Editing an antibody Fv against a MarR family regulator

The target was a MarR family transcriptional regulator from Desulfovibrionaceae.

Target sequence: MRDFDDVMPLFMTLGAVLTTFARIERRPVDFGLGVTLYPAEVHMLSALDLAGGAGVTGLAASCGVTKGAVSQMVKRLAAKGLVAREPDEPRGRVVLTPLGQAVSRAHFEFHKAHDREFLDYLRGLSEQDYAVCREMCRRMKAWMEAYPE

Starting Fv, with VH and VL each numbered sequentially: VH: EVQLQESGPSLVKPSQTLSLTCSVTGDSITDGIWSWIRKFPGNKLEYMGYINESGIVLYHPSLKSRISITRDTSKNQYYLQLNSVTTEDTATYYCARDWNSYWGQGTSVTVSS VL: DIVLTQSPATLSVTPGDSVSLSCRASQSISKNLHWYQQKSHESPRLLIKYAKRLASGIPSRFSGSGSGTDFTLSINSVETEDFGMYFCQQAYDLVITFGGGTKLEIK

This is the structural model for those sequences.
Amino acid sequence: MRDFDDVMPLFMTLGAVLTTFARIERRPVDFGLGVTLYPAEVHMLSALDLAGGAGVTGLAASCGVTKGAVSQMVKRLAAKGLVAREPDEPRGRVVLTPLGQAVSRAHFEFHKAHDREFLDYLRGLSEQDYAVCREMCRRMKAWMEAYPE
Amino acid sequence: EVQLQESGPSLVKPSQTLSLTCSVTGDSITDGIWSWIRKFPGNKLEYMGYINESGIVLYHPSLKSRISITRDTSKNQYYLQLNSVTTEDTATYYCARDWNSYWGQGTSVTVSS
Amino acid sequence: DIVLTQSPATLSVTPGDSVSLSCRASQSISKNLHWYQQKSHESPRLLIKYAKRLASGIPSRFSGSGSGTDFTLSINSVETEDFGMYFCQQAYDLVITFGGGTKLEIK
Repeated sequence: MRDFDDVMPLFMTLGAVLTTFARIERRPVDFGLGVTLYPAEVHMLSALDLAGGAGVTGLAASCGVTKGAVSQMVKRLAAKGLVAREPDEPRGRVVLTPLGQAVSRAHFEFHKAHDREFLDYLRGLSEQDYAVCREMCRRMKAWMEAYPE
Repeated sequence: EVQLQESGPSLVKPSQTLSLTCSVTGDSITDGIWSWIRKFPGNKLEYMGYINESGIVLYHPSLKSRISITRDTSKNQYYLQLNSVTTEDTATYYCARDWNSYWGQGTSVTVSS
Repeated sequence: DIVLTQSPATLSVTPGDSVSLSCRASQSISKNLHWYQQKSHESPRLLIKYAKRLASGIPSRFSGSGSGTDFTLSINSVETEDFGMYFCQQAYDLVITFGGGTKLEIK
């Protein structure tokens, strides 16, 4: 069993990763389309792209957030001209506009180019090493969800 | 029930401005996307552009210098204005709502001297 | 601009036949391809959304398939009310475009 002091460098690295992620999550981006978006907004556009549209309940489930949070983000995205409500569907099905589709595409191309080295590292792991990484991520997620405010 | 109805002149002279109105009932134009599409002789369709619930427009690039799509939310109407028309603008003009699920009946416009 | 090429230009069939209409995109549009029907003296009617999703109220004899650049609209056992023009449309790009159409006519 490792001593607490042996684990401390890993804990400090995790702290730095979380701080960097929080800064990135607050940083708006423009993929060259003249529309400034936060990563959470772009990720919702990608979820809509993959599904070909979705209701608020389905988006809440796939994005892991409340229906209220989804509803508010849909209003913001519609105000930016990126999504619309589908008129011939019951109750609030949301689809991408052509601009929203272009942003989702630009987002995919950005990550394909930018994240390639790290994704290739993950793809090169043995099945055993990858399983350890997945379990560690699962445990970190549970730890952070239970963290006292 | 959403209904859309185009109105405007059926004959416009070359170099003039074509102005069309779409009157919408059964829904508010402050929700969704409201488009103009035209069909040329020979069954060719062209998506001209749209206006969304926030007043954001998207225009076909070939029309960008001459097209304007506007709205009056108090009348629940939106409008097409196409400047400097030629005989090549002769078409049936449709208004439609997102992803063209609801269409007006269309209005035939001829550009001729 | 993304060009949509529909083939054939005209398809002559007898009621009861099964048919397939082709739409080919000049570049990948993923699944963002929609099909419309327009009968004589009527407004266009949406049939299929996102390559495969049947629009509300459309009979199940209509189906769509494809992704990327090659798309197909299929009509299983054509009925007399199905004759008319069929158009594909993409909204993947900022410049929304239609195909040139396929006329489905009685033999």

All structures and binding effects described here came from prediction, not measurement.

The first candidate combined VH S101P with VL Y50D+Y92S and, in terms of predicted binding, was a step backward from the starting design. VL Y50 had rested against target G52 and V95, while VL Y92 lay along target Q101 and R105 and hydrogen-bonded to the arginine. VH S101 had only grazed the target. The candidate could not be placed reliably, perhaps because two broad aromatic surfaces were gone, and the starting Fv remained the working design.

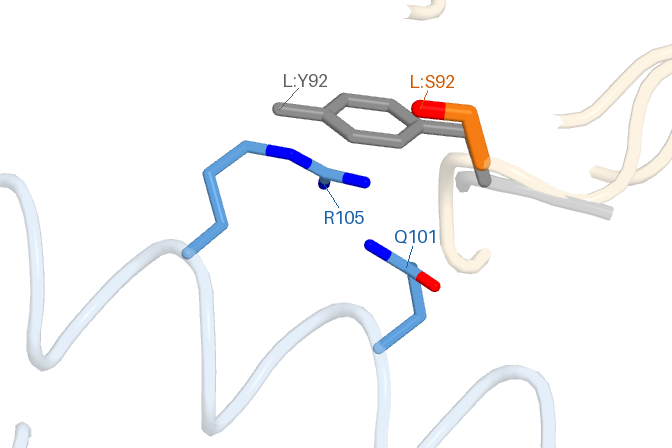
VL Y92S near target Q101 and R105, with the old side chain gray, the new one orange and target residues blue. Throughout, dashed lines are the polar contacts of just the one model drawn; the text follows the consensus of the predictions, so the two can differ.

Per the model, VH Y50L with VL L94R probably impaired recognition severely. VH Y50 had contacted target P98, and VL L94 had nestled against target L99 and A102. No dependable complex emerged. A charged arginine would be expected to suit this nonpolar helical patch poorly, although the lost tyrosine may also have mattered.

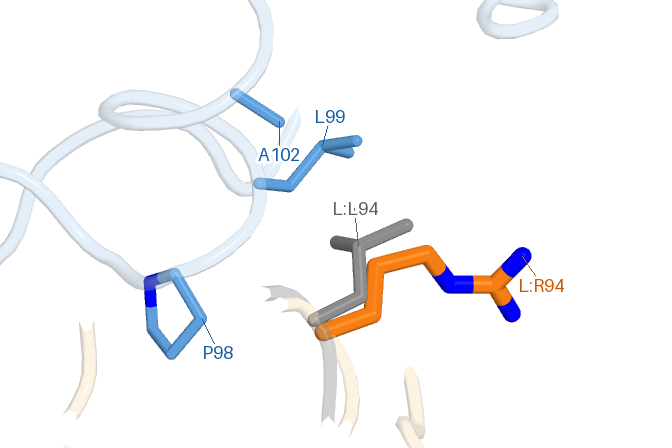
VL L94R laid onto the earlier design's pose, beside target P98, L99 and A102.

The computed outcome of VL K31T+R53Q was a loss of binding. K31 had no stable contact, but R53 had formed salt bridges with target E86 and E89, despite lying against the like-charged target R93. The candidate's placement was uncertain. Neutral glutamine cannot form salt bridges, making R53Q the likelier cause.

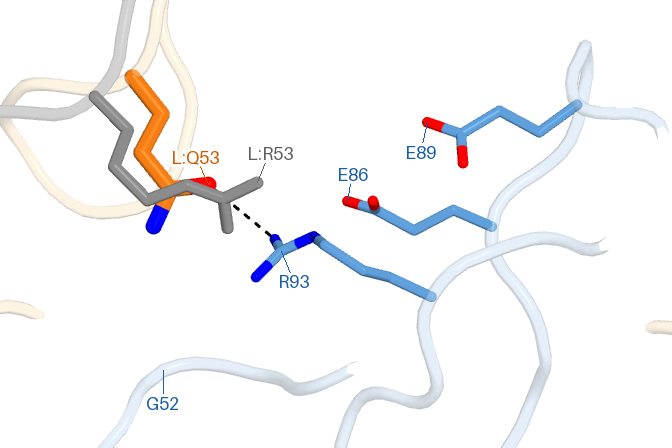
VL R53Q with target G52, E86, E89 and R93.

The VH Y50A+L58W candidate looked like a large step backward in the prediction. Both original side chains had leaned on target P98. Shrinking one and enlarging the other may have spoiled the fit around the proline ring, but there was no trustworthy pose to confirm this.

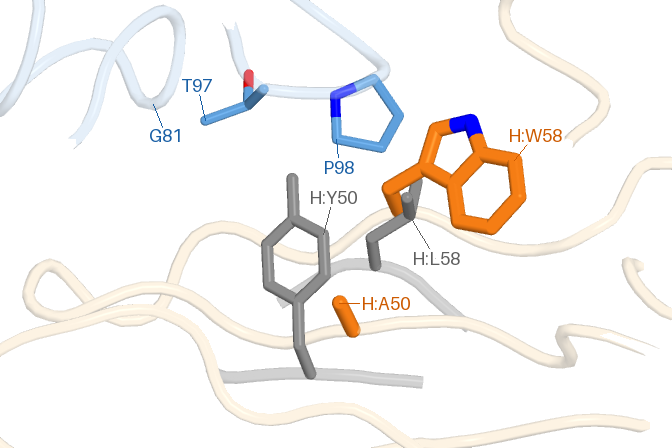
VH Y50A+L58W with target G81, T97 and P98.

With VH I56V+D98Y and VL S30K, predicted affinity was higher than for the working design. VL K30 formed a salt bridge with target D49, where serine had made no lasting contact. The shorter VH V56 met target G81 instead of K80. VH Y98 only brushed target P87 and P98, whereas aspartate had sat against P87, but the edit removed a negative charge near the acidic target loop E86 to E89.

Elsewhere, VL Y92 gained a backbone hydrogen bond with target R105, while VH W99 and Y102 drew away from target T97 and P87, respectively. Better charge matching was a plausible explanation, though no edit was tested alone. All three entered the working design.

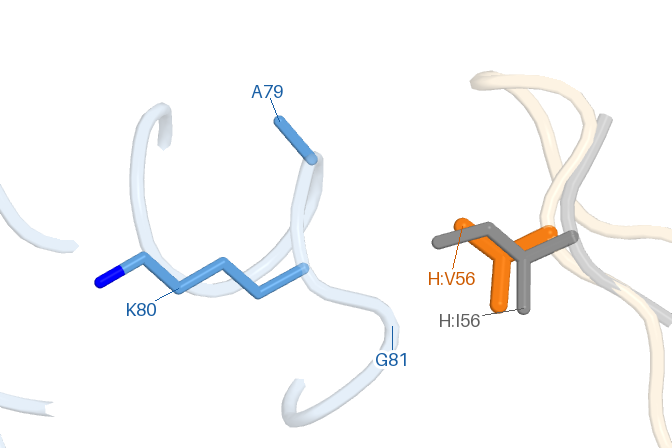
VH I56V with target A79, K80 and G81.

For VH N100K with VL A91D, modelled affinity stayed about level. Both positions had been marginal to the interface. The lysine now reached target P87 and formed a salt bridge with D88, and the aspartate made a backbone hydrogen bond with target Q101. The cost of stripping water from new charges may have offset these contacts. Neither edit was kept.

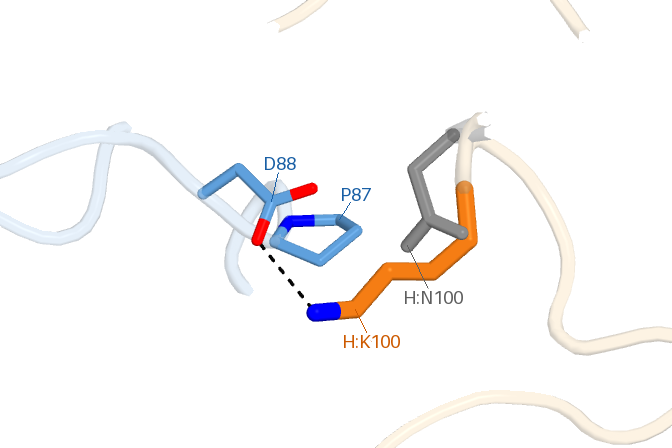
VH N100K with target P87 and D88.

In terms of predicted binding, VH G32Y+V57L was an improvement over the working design. Glycine had offered no steady contact, whereas the tyrosine lay against target R85 and P87, and the unedited VH R97 gained a salt bridge with target D88. VH position 57 stayed out of the interface. An aromatic ring covering arginine and proline seemed the likelier source of the gain, and both edits were carried forward.

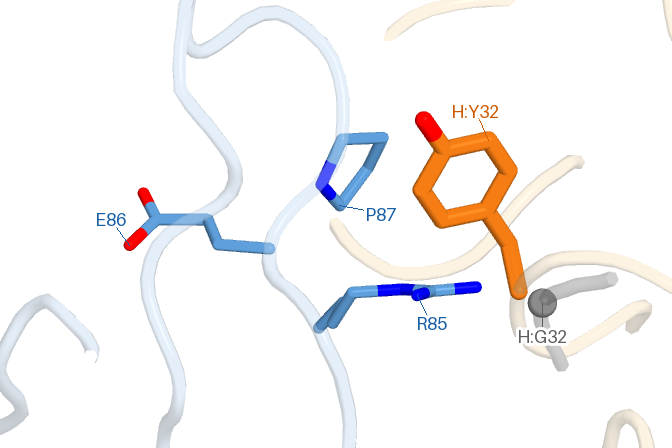
VH G32Y with target R85, E86 and P87.

According to the model, VH R97Q with VL R53K probably weakened recognition. The glutamine still touched target P87 but gave up the salt bridge with D88. The lysine held target E86, lost E89 and remained near the positive R93, suggesting that arginine's broader charged group spanned the glutamates better. The bridge from VL K30 to target D49 also disappeared. New contacts with the acidic loop, including a hydrogen bond from VH N100 to target D88, evidently did not compensate.

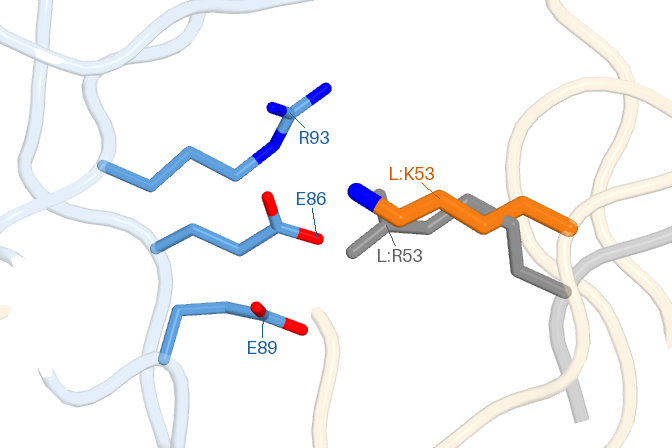
VL R53K with target E86, E89 and R93.

The predicted outcome of VH Y32W+L58I+Y102R was a large loss of binding. Tryptophan kept the contacts with target R85 and P87 and added E86, while VH position 102 merely skimmed target D88 before and after. Isoleucine, which branches nearer the backbone than leucine, no longer reached target P98. VL L94 also left target A102, although VL N32 gained a hydrogen bond with target Q101. These modest shifts did not readily explain so large a drop.

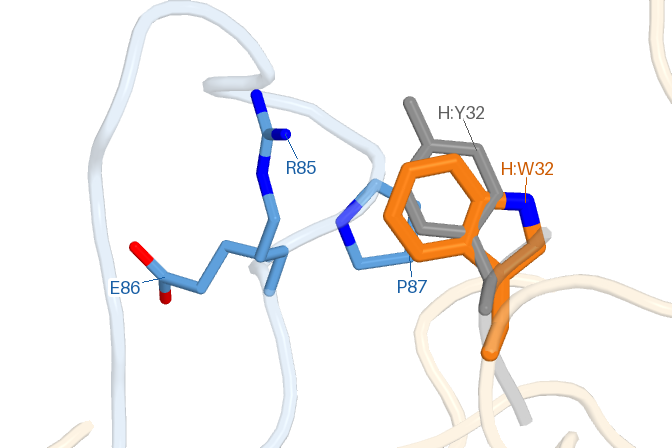
VH Y32W with target R85, E86 and P87.

Modelling made VH R97G with VL K30H+L94M look like a step backward. Glycine lost both target P87 and the salt bridge with D88, and histidine, mostly uncharged at neutral pH, lost the bridge with target D49. Methionine retained target P98 and L99 but not A102. Nearby aromatic contacts were reshuffled, but the missing charge pairs offered the simplest explanation.

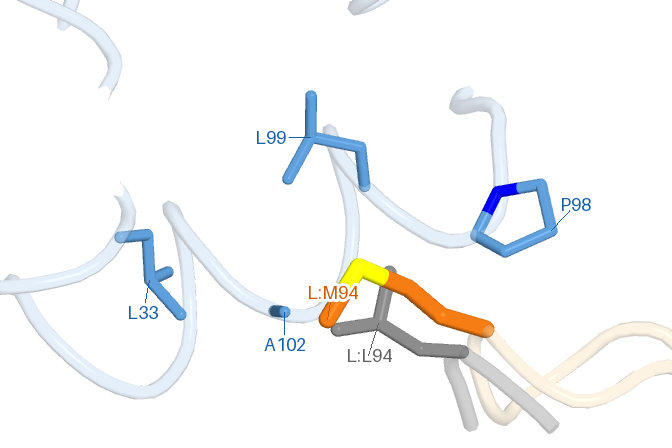
VL L94M with target L33, P98, L99 and A102.

For VH R97L with VL K30W+R53Y, computed affinity was far lower than for the working design. The original residues had paired with target D88, with D49, and with E86 and E89, respectively. Their uncharged replacements yielded no credible complex, suggesting that hydrophobic bulk could not substitute for positive charge opposite these carboxylates.

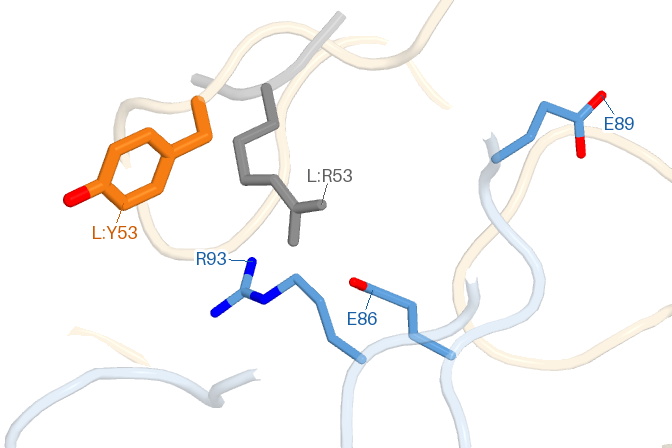
VL R53Y with target E86, E89 and R93.

With VH N52W and VL Y50F+L94W, predicted affinity fell sharply. VH N52 had hydrogen-bonded to the backbone of target A78, VL Y50 had lightly touched target E86 and V95, and VL L94 had fitted against target P98, L99 and A102. The model found no convincing placement. Either tryptophan might have crowded its site, and the asparagine's polar contact was probably forfeited.

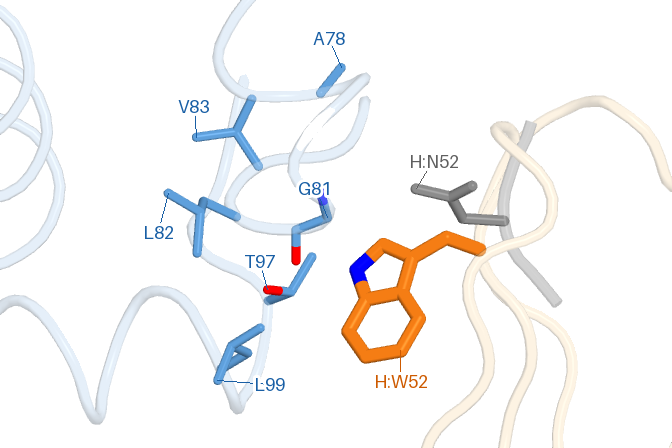
VH N52W with target A78, G81, L82, V83, T97 and L99.

In terms of predicted binding, VH N52L with VL K49F was a major setback. Leucine touched target G81 but could not reproduce the hydrogen bond to the A78 backbone. VL K49, a framework residue, had formed salt bridges with target E86 and E89, whereas phenylalanine scarcely reached E86. VH V56 and L58 also lost their contacts, though VH I33 gained one with target T97. Both edits put nonpolar groups opposite polar partners, which probably accounted for the decline.

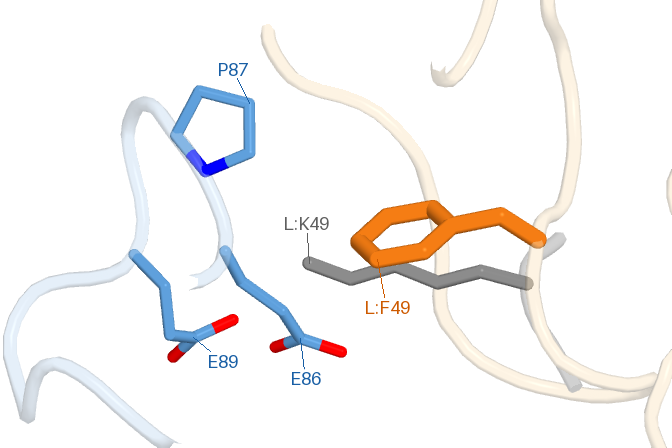
VL K49F with target E86, P87 and E89.

Per the model, VH N100G with VL I29V probably enhanced recognition greatly. Neither position had a steady target contact before or after. Nearby, VH Y98 settled against target E86 and P87, VH W99 moved from those residues to target P98, and VH Y50 lost its contact with P98. Glycine's backbone freedom may have let the CDR-H3 loop rearrange, but the contacts did not establish this or exclude a role for the valine. Both edits were kept.

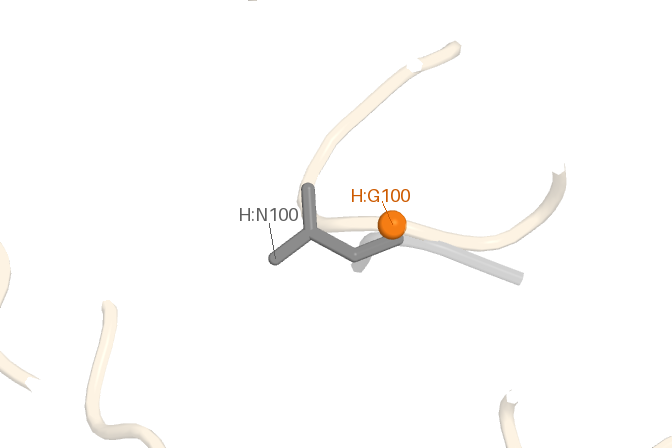
VH N100G, with no target residue close enough to be drawn.

This candidate was the best overall, with a confidently modelled interface and far better predicted binding than the starting Fv. It carried VH G32Y+I56V+V57L+D98Y+N100G and VL I29V+S30K.

Final design: VH: EVQLQESGPSLVKPSQTLSLTCSVTGDSITDYIWSWIRKFPGNKLEYMGYINESGVLLYHPSLKSRISITRDTSKNQYYLQLNSVTTEDTATYYCARYWGSYWGQGTSVTVSS VL: DIVLTQSPATLSVTPGDSVSLSCRASQSVKKNLHWYQQKSHESPRLLIKYAKRLASGIPSRFSGSGSGTDFTLSINSVETEDFGMYFCQQAYDLVITFGGGTKLEIK

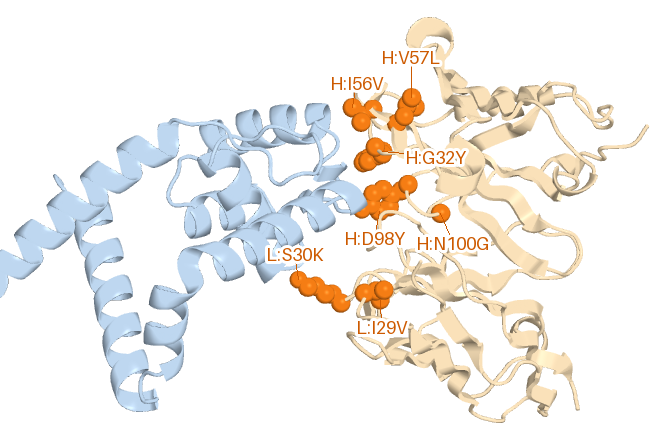
The whole final complex, with the target pale blue, the binder pale orange and side chains that differ from the start as orange spheres.

Taken together, the predictions favored positive side chains opposite the target's acidic residues: VL K49 and R53 for E86 and E89, VH R97 for D88, and VL K30 for D49. They favored aromatic rings, VH Y32 and Y98, over target R85 to P87, and nonpolar cover for target P98 and L99 from VH W99 and VL L94 and I96. VH N52 supplied a small hydrogen-bonding group for the target A78 backbone, VL Y92 a polar aromatic for target Q101 and R105, and VH G100 possibly some useful flexibility.

The predictions disfavored candidates that neutralized those charges, replaced VL L94 or VH Y50 or L58 around the P98 helix, or put hydrophobic bulk at VH position 52. An added salt bridge did not guarantee a predicted gain. Because every candidate combined edits, these preferences remained inferences about the individual positions.